Target, a MazG nucleotide pyrophosphohydrolase domain-containing protein from Caldanaerobius: MIKEMEERIDRLLIDKGFKKEWDMIYTSLSRDWGEQFAMKVLKFYLMALITSEIGEYINAVKKGLGAQEEQEEWADIFIRLMNIPILDRFDAQKAVEGKMDKNEKRPYMYGTPQEGKR

Starting design, an 80-residue minibinder: NLSIEERIEVYDLLVDASEIFLDVVDPDDPDPEALKELMDGMMKLAAAAKRGDPEETEKAAKELEEVIEKEAKKKKEKEQ

Co-folded model of the target and the binder:
């Protein structure tokens, strides 16, 4: 489900040249500024794009553009969010499931994972 | 503590910084010093706002605004 969508989004990023763009930025920066700096820039780049998609969603709600437009803008947010695990090469589904497991173990009233520790 | 209005102003400034960041990141010719200044400024502002110190936040905001203005001016000059 998340994994299947991630694979589909990964294909899109390849076909539309986004991964080539990331590689160009990474190569240009990492040579003289190091790999960690280059990766930080790419993560900030993706976060800036996500912020832009959130803005489009807010605009659709504010202007009352209708349910179809709002859903499309929300989908753009989700698709951009999935770029991060693809860039950073981590398992998005495992990360979300792991966090859900922690949230489900919280005490009813306010608990945090620390309050639930044994 | 930051007021709601001050928090909104911080958010608006971080959005402005993100928009300039998108302009500065150029696959053919990224400007690493500008990118570092923007990232450092955004991180400093976010940290100050999280701590809730109005004076620290205002100082960080002014520093970030200066970086944004500098980079916006450079963009306009390149477009001519």
């Amino acid at each position: 489900m998340i994994k299947e969508m991630e694979e589909r989004i990964d294909r899109l990023l390849i076909d539309k040249g986004f991964k080539k763009e990331w590689d160009m930025i990474y190569t240009s920066l990492s040579r003289d500024w190091g790999e960690q700096f280059a990766m930080k820039v790419l993560k900030f780049y993706l976060m800036a794009l996500i912020t832009s998609e959130i803005g489009e969603y807010i605009n659709a709600v504010k202007k009352g553009l209708g349910a179809q437009e709002e859903q499309e803008e929300w989908a753009d947010i989700f698709i951009r969010l999935m770029n991060i695990p693809i860039l950073d090469r981590f398992d998005a589904q495992k990360a979300v499931e792991g966090k859900m497991d922690k949230n489900e173990k919280r005490p009813y009233m306010y608990g945090t994972p620390q309050e639930g520790k044994r | 503590n930051l007021s709601i209005e001050e928090r909104i102003e911080v958010y608006d400034l971080l959005v402005d910084a993100s928009e300039i960041f998108l302009d500065v990141v150029d696959p053919d010719d990224p400007d690493p010093e500008a990118l570092k200044e923007l990232m450092d400024g955004m991180m400093k502002l976010a940290a100050a706002a999280k701590r809730g110190d109005p004076e620290e936040t205002e100082k960080a905001a002014k520093e970030l605004e200066e970086v944004i203005e500098k980079e916006a001016k450079k963009k306009k000059e390149k477009e001519q």

The target's site is helical and largely hydrophobic, with aromatic Trp33, Phe37, Phe44 and Tyr45, aliphatic Ile25, Leu29, Val41, Ala48 and Leu49, and a few polar residues, including Lys40 and Thr51. The binder meets it with its first two helices and the loop between them.

Structures and the effects of mutations alike are computed here, not measured. Each trial is compared with the reference, the best design up to that point.

## Trial 1: P32F

How is binding affected by P32F?

Prediction: Negatively, by a large margin. Binder Pro32, at the start of helix 2, nestles against target Leu29, Trp33 and Phe37. With phenylalanine there, no reliable complex emerges. Aromatic neighbors can welcome another ring, but this spot may require proline's compact shape or rigid backbone.

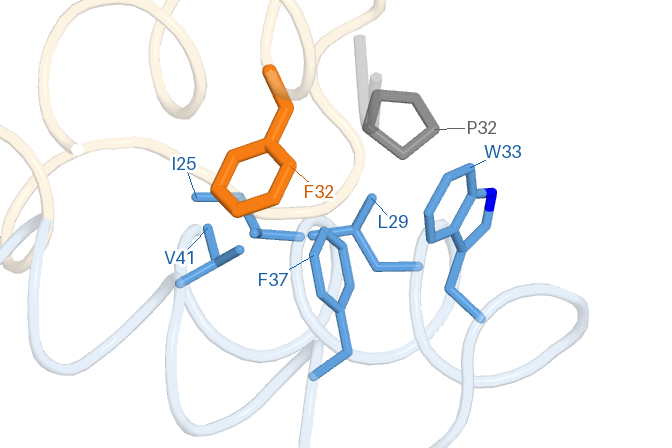
P32F laid onto the reference pose by target Leu29, Trp33 and Phe37, with the old side chain gray, the new one orange and target residues blue. In every panel, a dashed line is a polar contact in that particular model; some don't hold up in repeat predictions, and the text doesn't count them.

## Trial 2: V15A

Would the V15A variant be a stronger or a weaker candidate for binding?

Prediction: Neither; it seems equivalent, so the reference stays. In binder helix 1, valine and alanine both just graze target Thr51, suggesting that valine's extra carbons contribute little. Binder Ser18 gains contact with Thr51, without evident benefit.

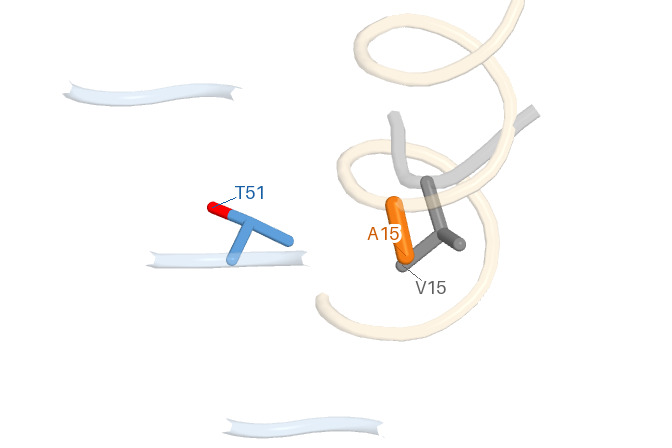
V15A beside target Thr51.

## Trial 3: V15I+P27G+L35H+K36R

What consequence does V15I+P27G+L35H+K36R have for binding?

Prediction: Binding becomes far weaker. The variant cannot be placed with confidence. In the reference, the binder's loop residue Pro27 lies against target Glu21, Met24 and Ile25, and its Leu35 against target Leu29 and Val41. Glycine may loosen the loop, and polar histidine may suit that oily patch poorly, but no mutation is tested alone.

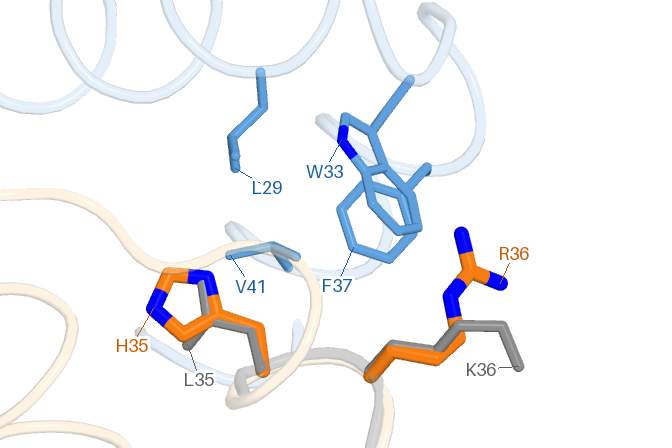
L35H+K36R on the reference pose, with target Leu29, Trp33, Phe37 and Val41.

## Trial 4: F21E+L22A+D28E+M43I

Would swapping the reference for F21E+L22A+D28E+M43I improve our hit?

Prediction: No, it is a major setback. No convincing binding mode remains. In binder helix 1, Phe21 normally covers target Val41, Phe44 and Tyr45, while its neighbor Leu22 meets target Tyr45, Ala48 and Leu49. Adding charge and removing bulk probably spoils this hydrophobic packing, though the other two mutations may contribute.

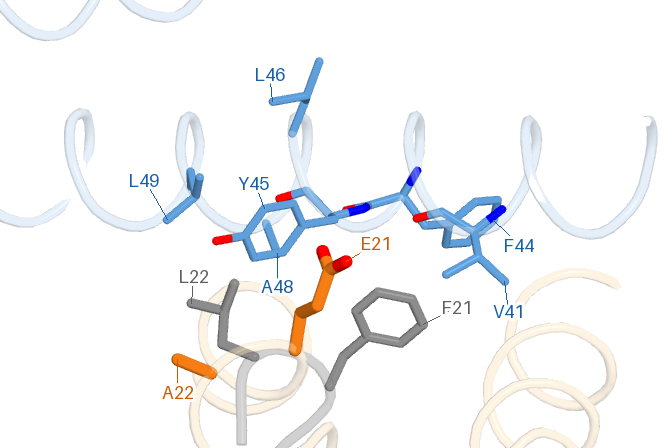
F21E+L22A on the reference pose, with target Val41, Phe44, Tyr45, Ala48 and Leu49.

## Trial 5: P27V+P32Q

Does the P27V+P32Q variant lose affinity for the target?

Prediction: Yes, a great deal. Both binder prolines touch the target in the reference, and without them the binder's placement is uncertain. Proline restricts the backbone, so the pair may hold the loop and the start of helix 2 in a shape that fits.

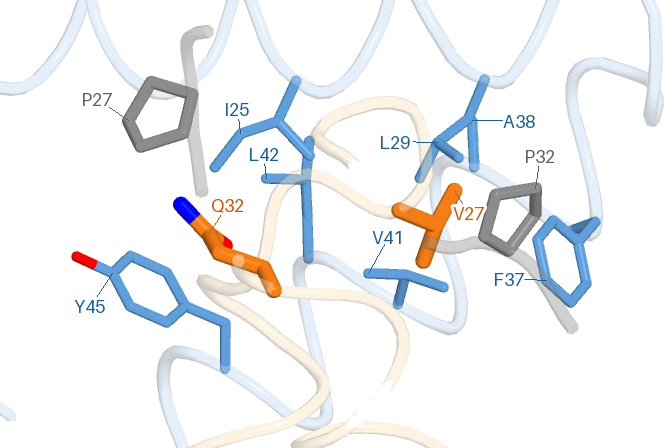
P27V+P32Q on the reference pose, near target Ile25, Leu29, Phe37 and Tyr45.

## Trial 6: K36M

How is binding affected by K36M?

Prediction: It isn't, really, and the reference is unchanged. Binder Lys36, in helix 2, leans on target Trp33 and Phe37; methionine keeps only Phe37. Binder Pro30 and Pro32 also lose target Leu29, among other shifts. The lysine's charge appears dispensable.

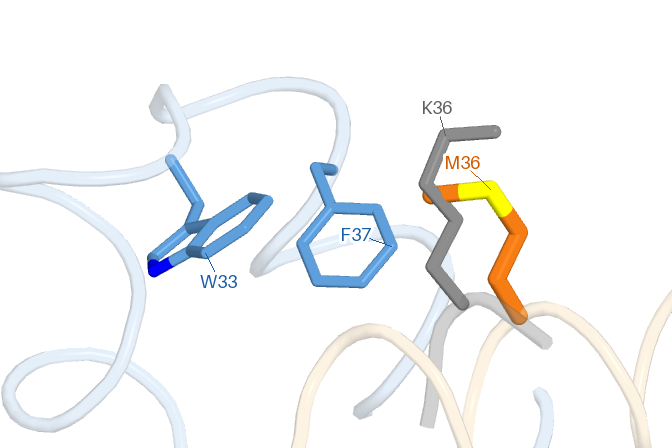
K36M beside target Trp33 and Phe37.

## Trial 7: P32W

Would P32W make a stronger or a weaker candidate?

Prediction: Much weaker, it seems. Binder Pro32's fit against target Leu29, Trp33 and Phe37 gives way to an unreliable complex. As with phenylalanine, excess bulk or lost backbone rigidity could be responsible.

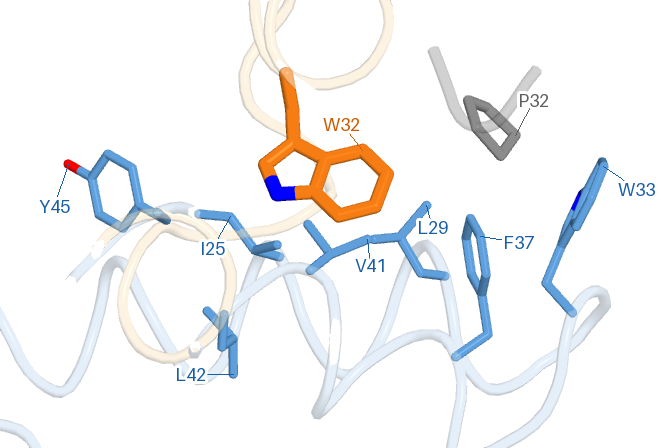
P32W on the reference pose, among target Leu29, Trp33, Phe37 and Val41.

## Trial 8: L14W

What does L14W do to binding?

Prediction: Binding becomes stronger, and this variant becomes the reference. Binder Leu14, in helix 1, has no lasting contact with the target. Tryptophan reaches target Thr51, packing against it and forming a hydrogen bond. Its broad ring and NH group plausibly suit threonine, which offers both a methyl and a hydroxyl. The binder's Tyr11 also gains contact with target Ile58, and its Ser18 with target Thr51.

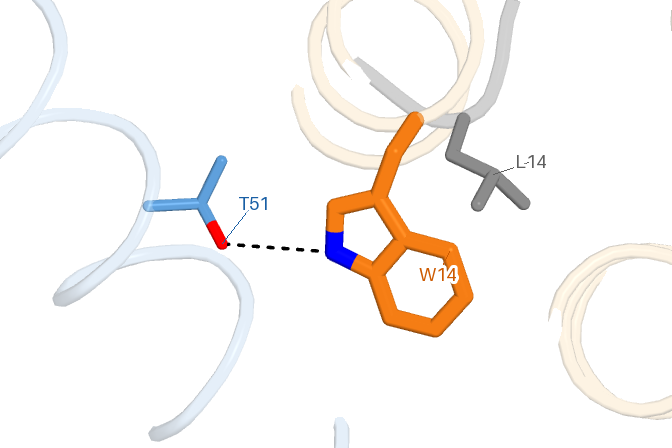
L14W beside target Thr51.

## Trial 9: L22F+P32R

Would replacing the reference with L22F+P32R improve our hit?

Prediction: No, it is a large step back. The binder finds no dependable position. Losing binder Pro32 is again a likely cause, which leaves open whether phenylalanine could replace binder Leu22 against target Tyr45, Ala48 and Leu49.

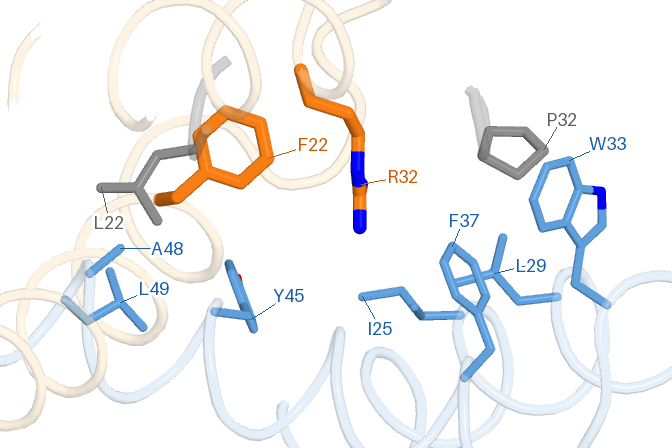
L22F+P32R on the reference pose, with target Leu29, Trp33, Phe37, Tyr45 and Leu49.

## Trial 10: V25T+P30M

Does the V25T+P30M variant lose affinity?

Prediction: No, it gains affinity, and both loop mutations are carried forward. Binder Thr25, similar in shape to valine, keeps the contacts with target Ile25 and Tyr45. Where binder Pro30 touches target Ser28 and Leu29, methionine touches Ile25 and Leu29. That more hydrophobic pairing may help, though the two mutations cannot be separated. The gain comes despite binder Pro27 losing target Glu21 and binder Lys36 losing target Trp33.

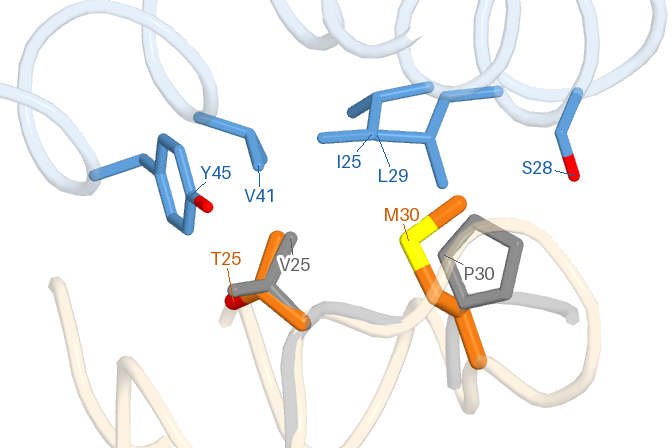
V25T+P30M with target Ile25, Ser28, Leu29 and Tyr45.

## Trial 11: R7A+W14L+E65R+E71Q

How does binding respond to R7A+W14L+E65R+E71Q?

Prediction: Very negatively. Binder Trp14 rests on target Thr51, which leucine hardly reaches. Binder positions 7, in helix 1, and 65 and 71, in helix 3, make no consistent target contact before or after. Losing tryptophan is the likeliest cause, in line with trial 8, although the altered charges could act indirectly.

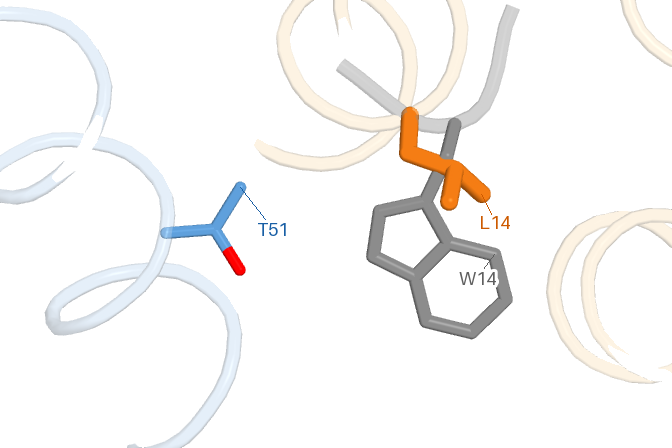
W14L beside target Thr51.

## Trial 12: V15A+A34G+M43E+I68T

Would V15A+A34G+M43E+I68T be a stronger or a weaker candidate?

Prediction: Stronger, it seems, and all four mutations enter the reference. Binder Met43, in helix 2, lies against target Lys40 and Phe44. Glutamate keeps the Phe44 contact and forms a salt bridge with Lys40, a plausible but unisolated source of the gain. Binder Ala15 only skims target Thr51, while binder positions 34 and 68 remain without stable contacts. Elsewhere, binder Tyr11 gains target Thr51 and binder Leu35 loses target Leu29.

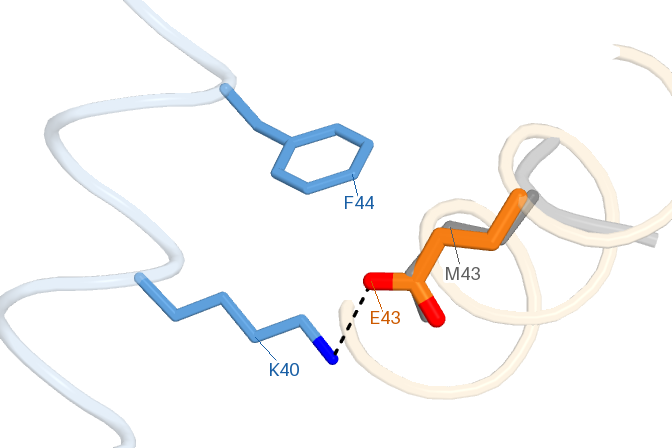
M43E with target Lys40 and Phe44.

## Trial 13: S18Q

What consequence does S18Q have for binding?

Prediction: Binding becomes weaker. Binder Ser18, in helix 1, sits against target Ala48 and Thr51. Glutamine keeps both contacts and adds a hydrogen bond to Thr51, but binder Tyr11 and Trp14 lose their hold on that residue. The longer side chain seems to displace its neighbors, so a new hydrogen bond can cost more than it brings.

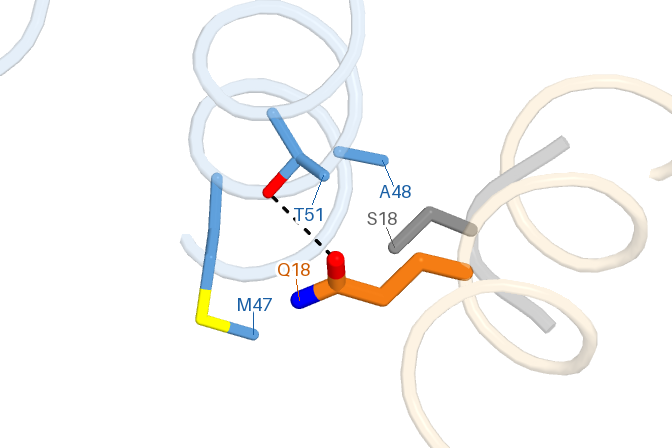
S18Q with target Met47, Ala48 and Thr51.

## Trial 14: S18T+K36A+M39R+D40R

Would moving to S18T+K36A+M39R+D40R improve our hit?

Prediction: No, it is a severe setback. The variant yields no trustworthy complex. In the reference, binder Met39 in helix 2 fits among target Phe37, Lys40, Val41 and Phe44. Arginine would bring charge into this mostly nonpolar patch, and both new arginines might repel target Lys40, though any of the four mutations could contribute.

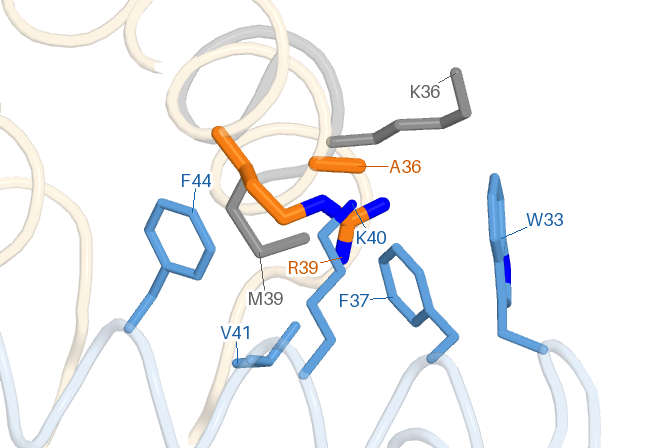
K36A+M39R on the reference pose, with target Trp33, Phe37, Lys40, Val41 and Phe44.

## Trial 15: E33D+E43Y

Does E33D+E43Y cost the binder affinity?

Prediction: Yes, affinity is lost. In binder helix 2, Asp33 touches target Trp33 as glutamate does. Binder Tyr43, however, keeps neither the salt bridge to target Lys40 nor the contact with target Phe44, making it the likelier cause.

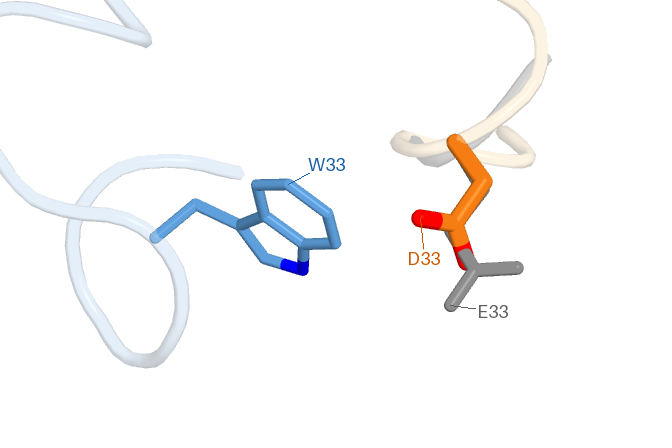
E33D beside target Trp33.

## Trial 16: W14L+S18M+T25Y+E43K

How is binding affected by W14L+S18M+T25Y+E43K?

Prediction: Negatively, and heavily so. No well-defined binding mode survives. The binder gives up Trp14's hydrogen bond to target Thr51, gains bulk at positions 18 and 25, and puts a positive charge where it would face target Lys40. Each could hurt, and their shares are unknown.

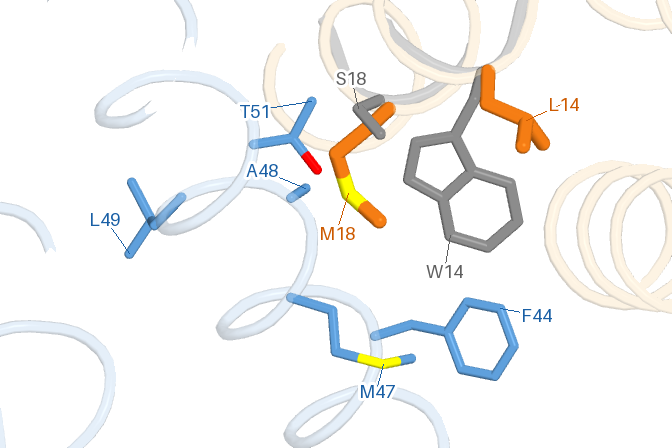
W14L+S18M on the reference pose, near target Met47, Ala48 and Thr51.

## Trial 17: L22F+L35Y+M39D+D40G

Is L22F+L35Y+M39D+D40G a stronger or a weaker candidate?

Prediction: Far weaker, it seems. The complex is too uncertain to assign contacts. Aspartate at binder position 39 would replace nonpolar packing with a short, charged group. Larger rings at binder positions 22 and 35 may also crowd the interface, and glycine may destabilize helix 2.

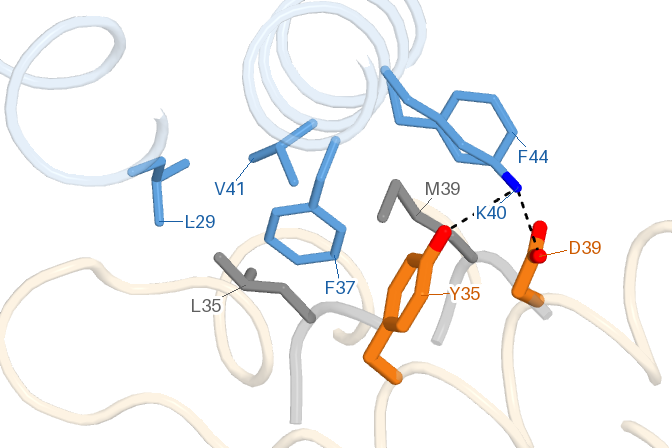
L35Y+M39D with target Leu29, Phe37, Lys40, Val41 and Phe44.

## Trial 18: M39F

What does M39F do to binding?

Prediction: Binding becomes weaker. Phenylalanine touches target Phe37, Lys40, Val41 and Phe44, just as binder Met39 does, so the contacts do not explain the loss. Flexible methionine may simply fit better than a rigid ring.

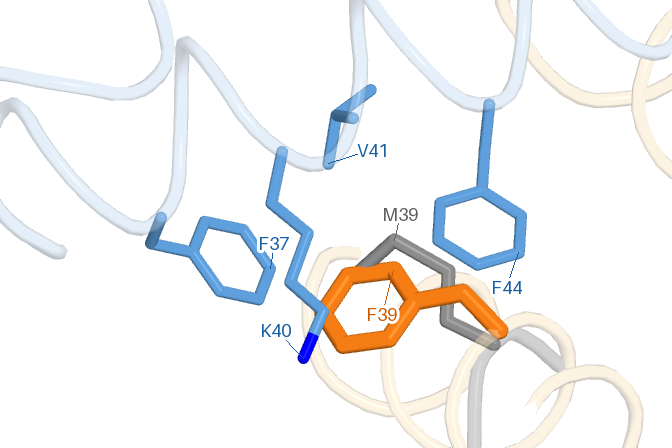
M39F among target Phe37, Lys40, Val41 and Phe44.

## What the target wants

The best design comes from trial 12, carries L14W+V15A+V25T+P30M+A34G+M43E+I68T, and is predicted to bind far better than the start, with a confidently modelled interface.

Final design: NLSIEERIEVYDLWADASEIFLDVTDPDDMDPEGLKELMDGMEKLAAAAKRGDPEETEKAAKELEEVTEKEAKKKKEKEQ

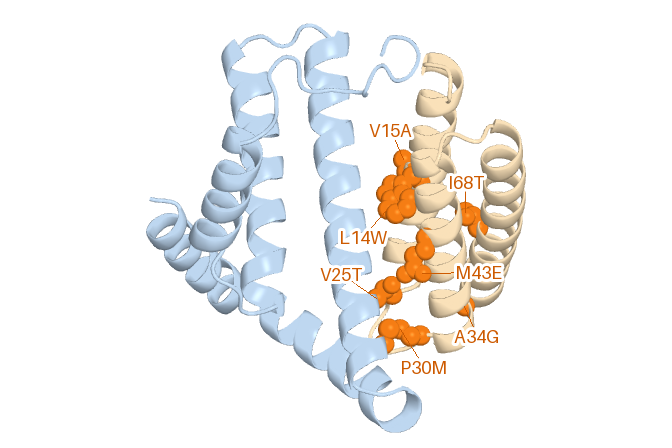
The whole final complex, with the target pale blue, the binder pale orange and side chains that differ from the start as orange spheres.

The predictions favor a hydrophobic center, with binder Phe21, Leu22, Leu35, Met39 and Met42 covering the target's surface from Phe37 to Leu49. Of these, only Met39 is tested alone, and it is preferred to phenylalanine. Beside them, the predictions favor binder Pro32 against target Leu29, Trp33 and Phe37, and a binder loop whose Thr25, Pro27 and Met30 gather around target Ile25.

For the polar partners, they favor binder Trp14 hydrogen bonding to target Thr51, with small Ser18 on the same binder helix leaving it room. Binder Glu43 opposite target Lys40 also appears beneficial, although that evidence comes from combined mutations.

They disfavor replacing binder Pro32 with bulky residues or lengthening binder Ser18 to glutamine. Less certainly, they also argue against charges at binder positions 21 and 39, and against giving up the acidic side chain at 43.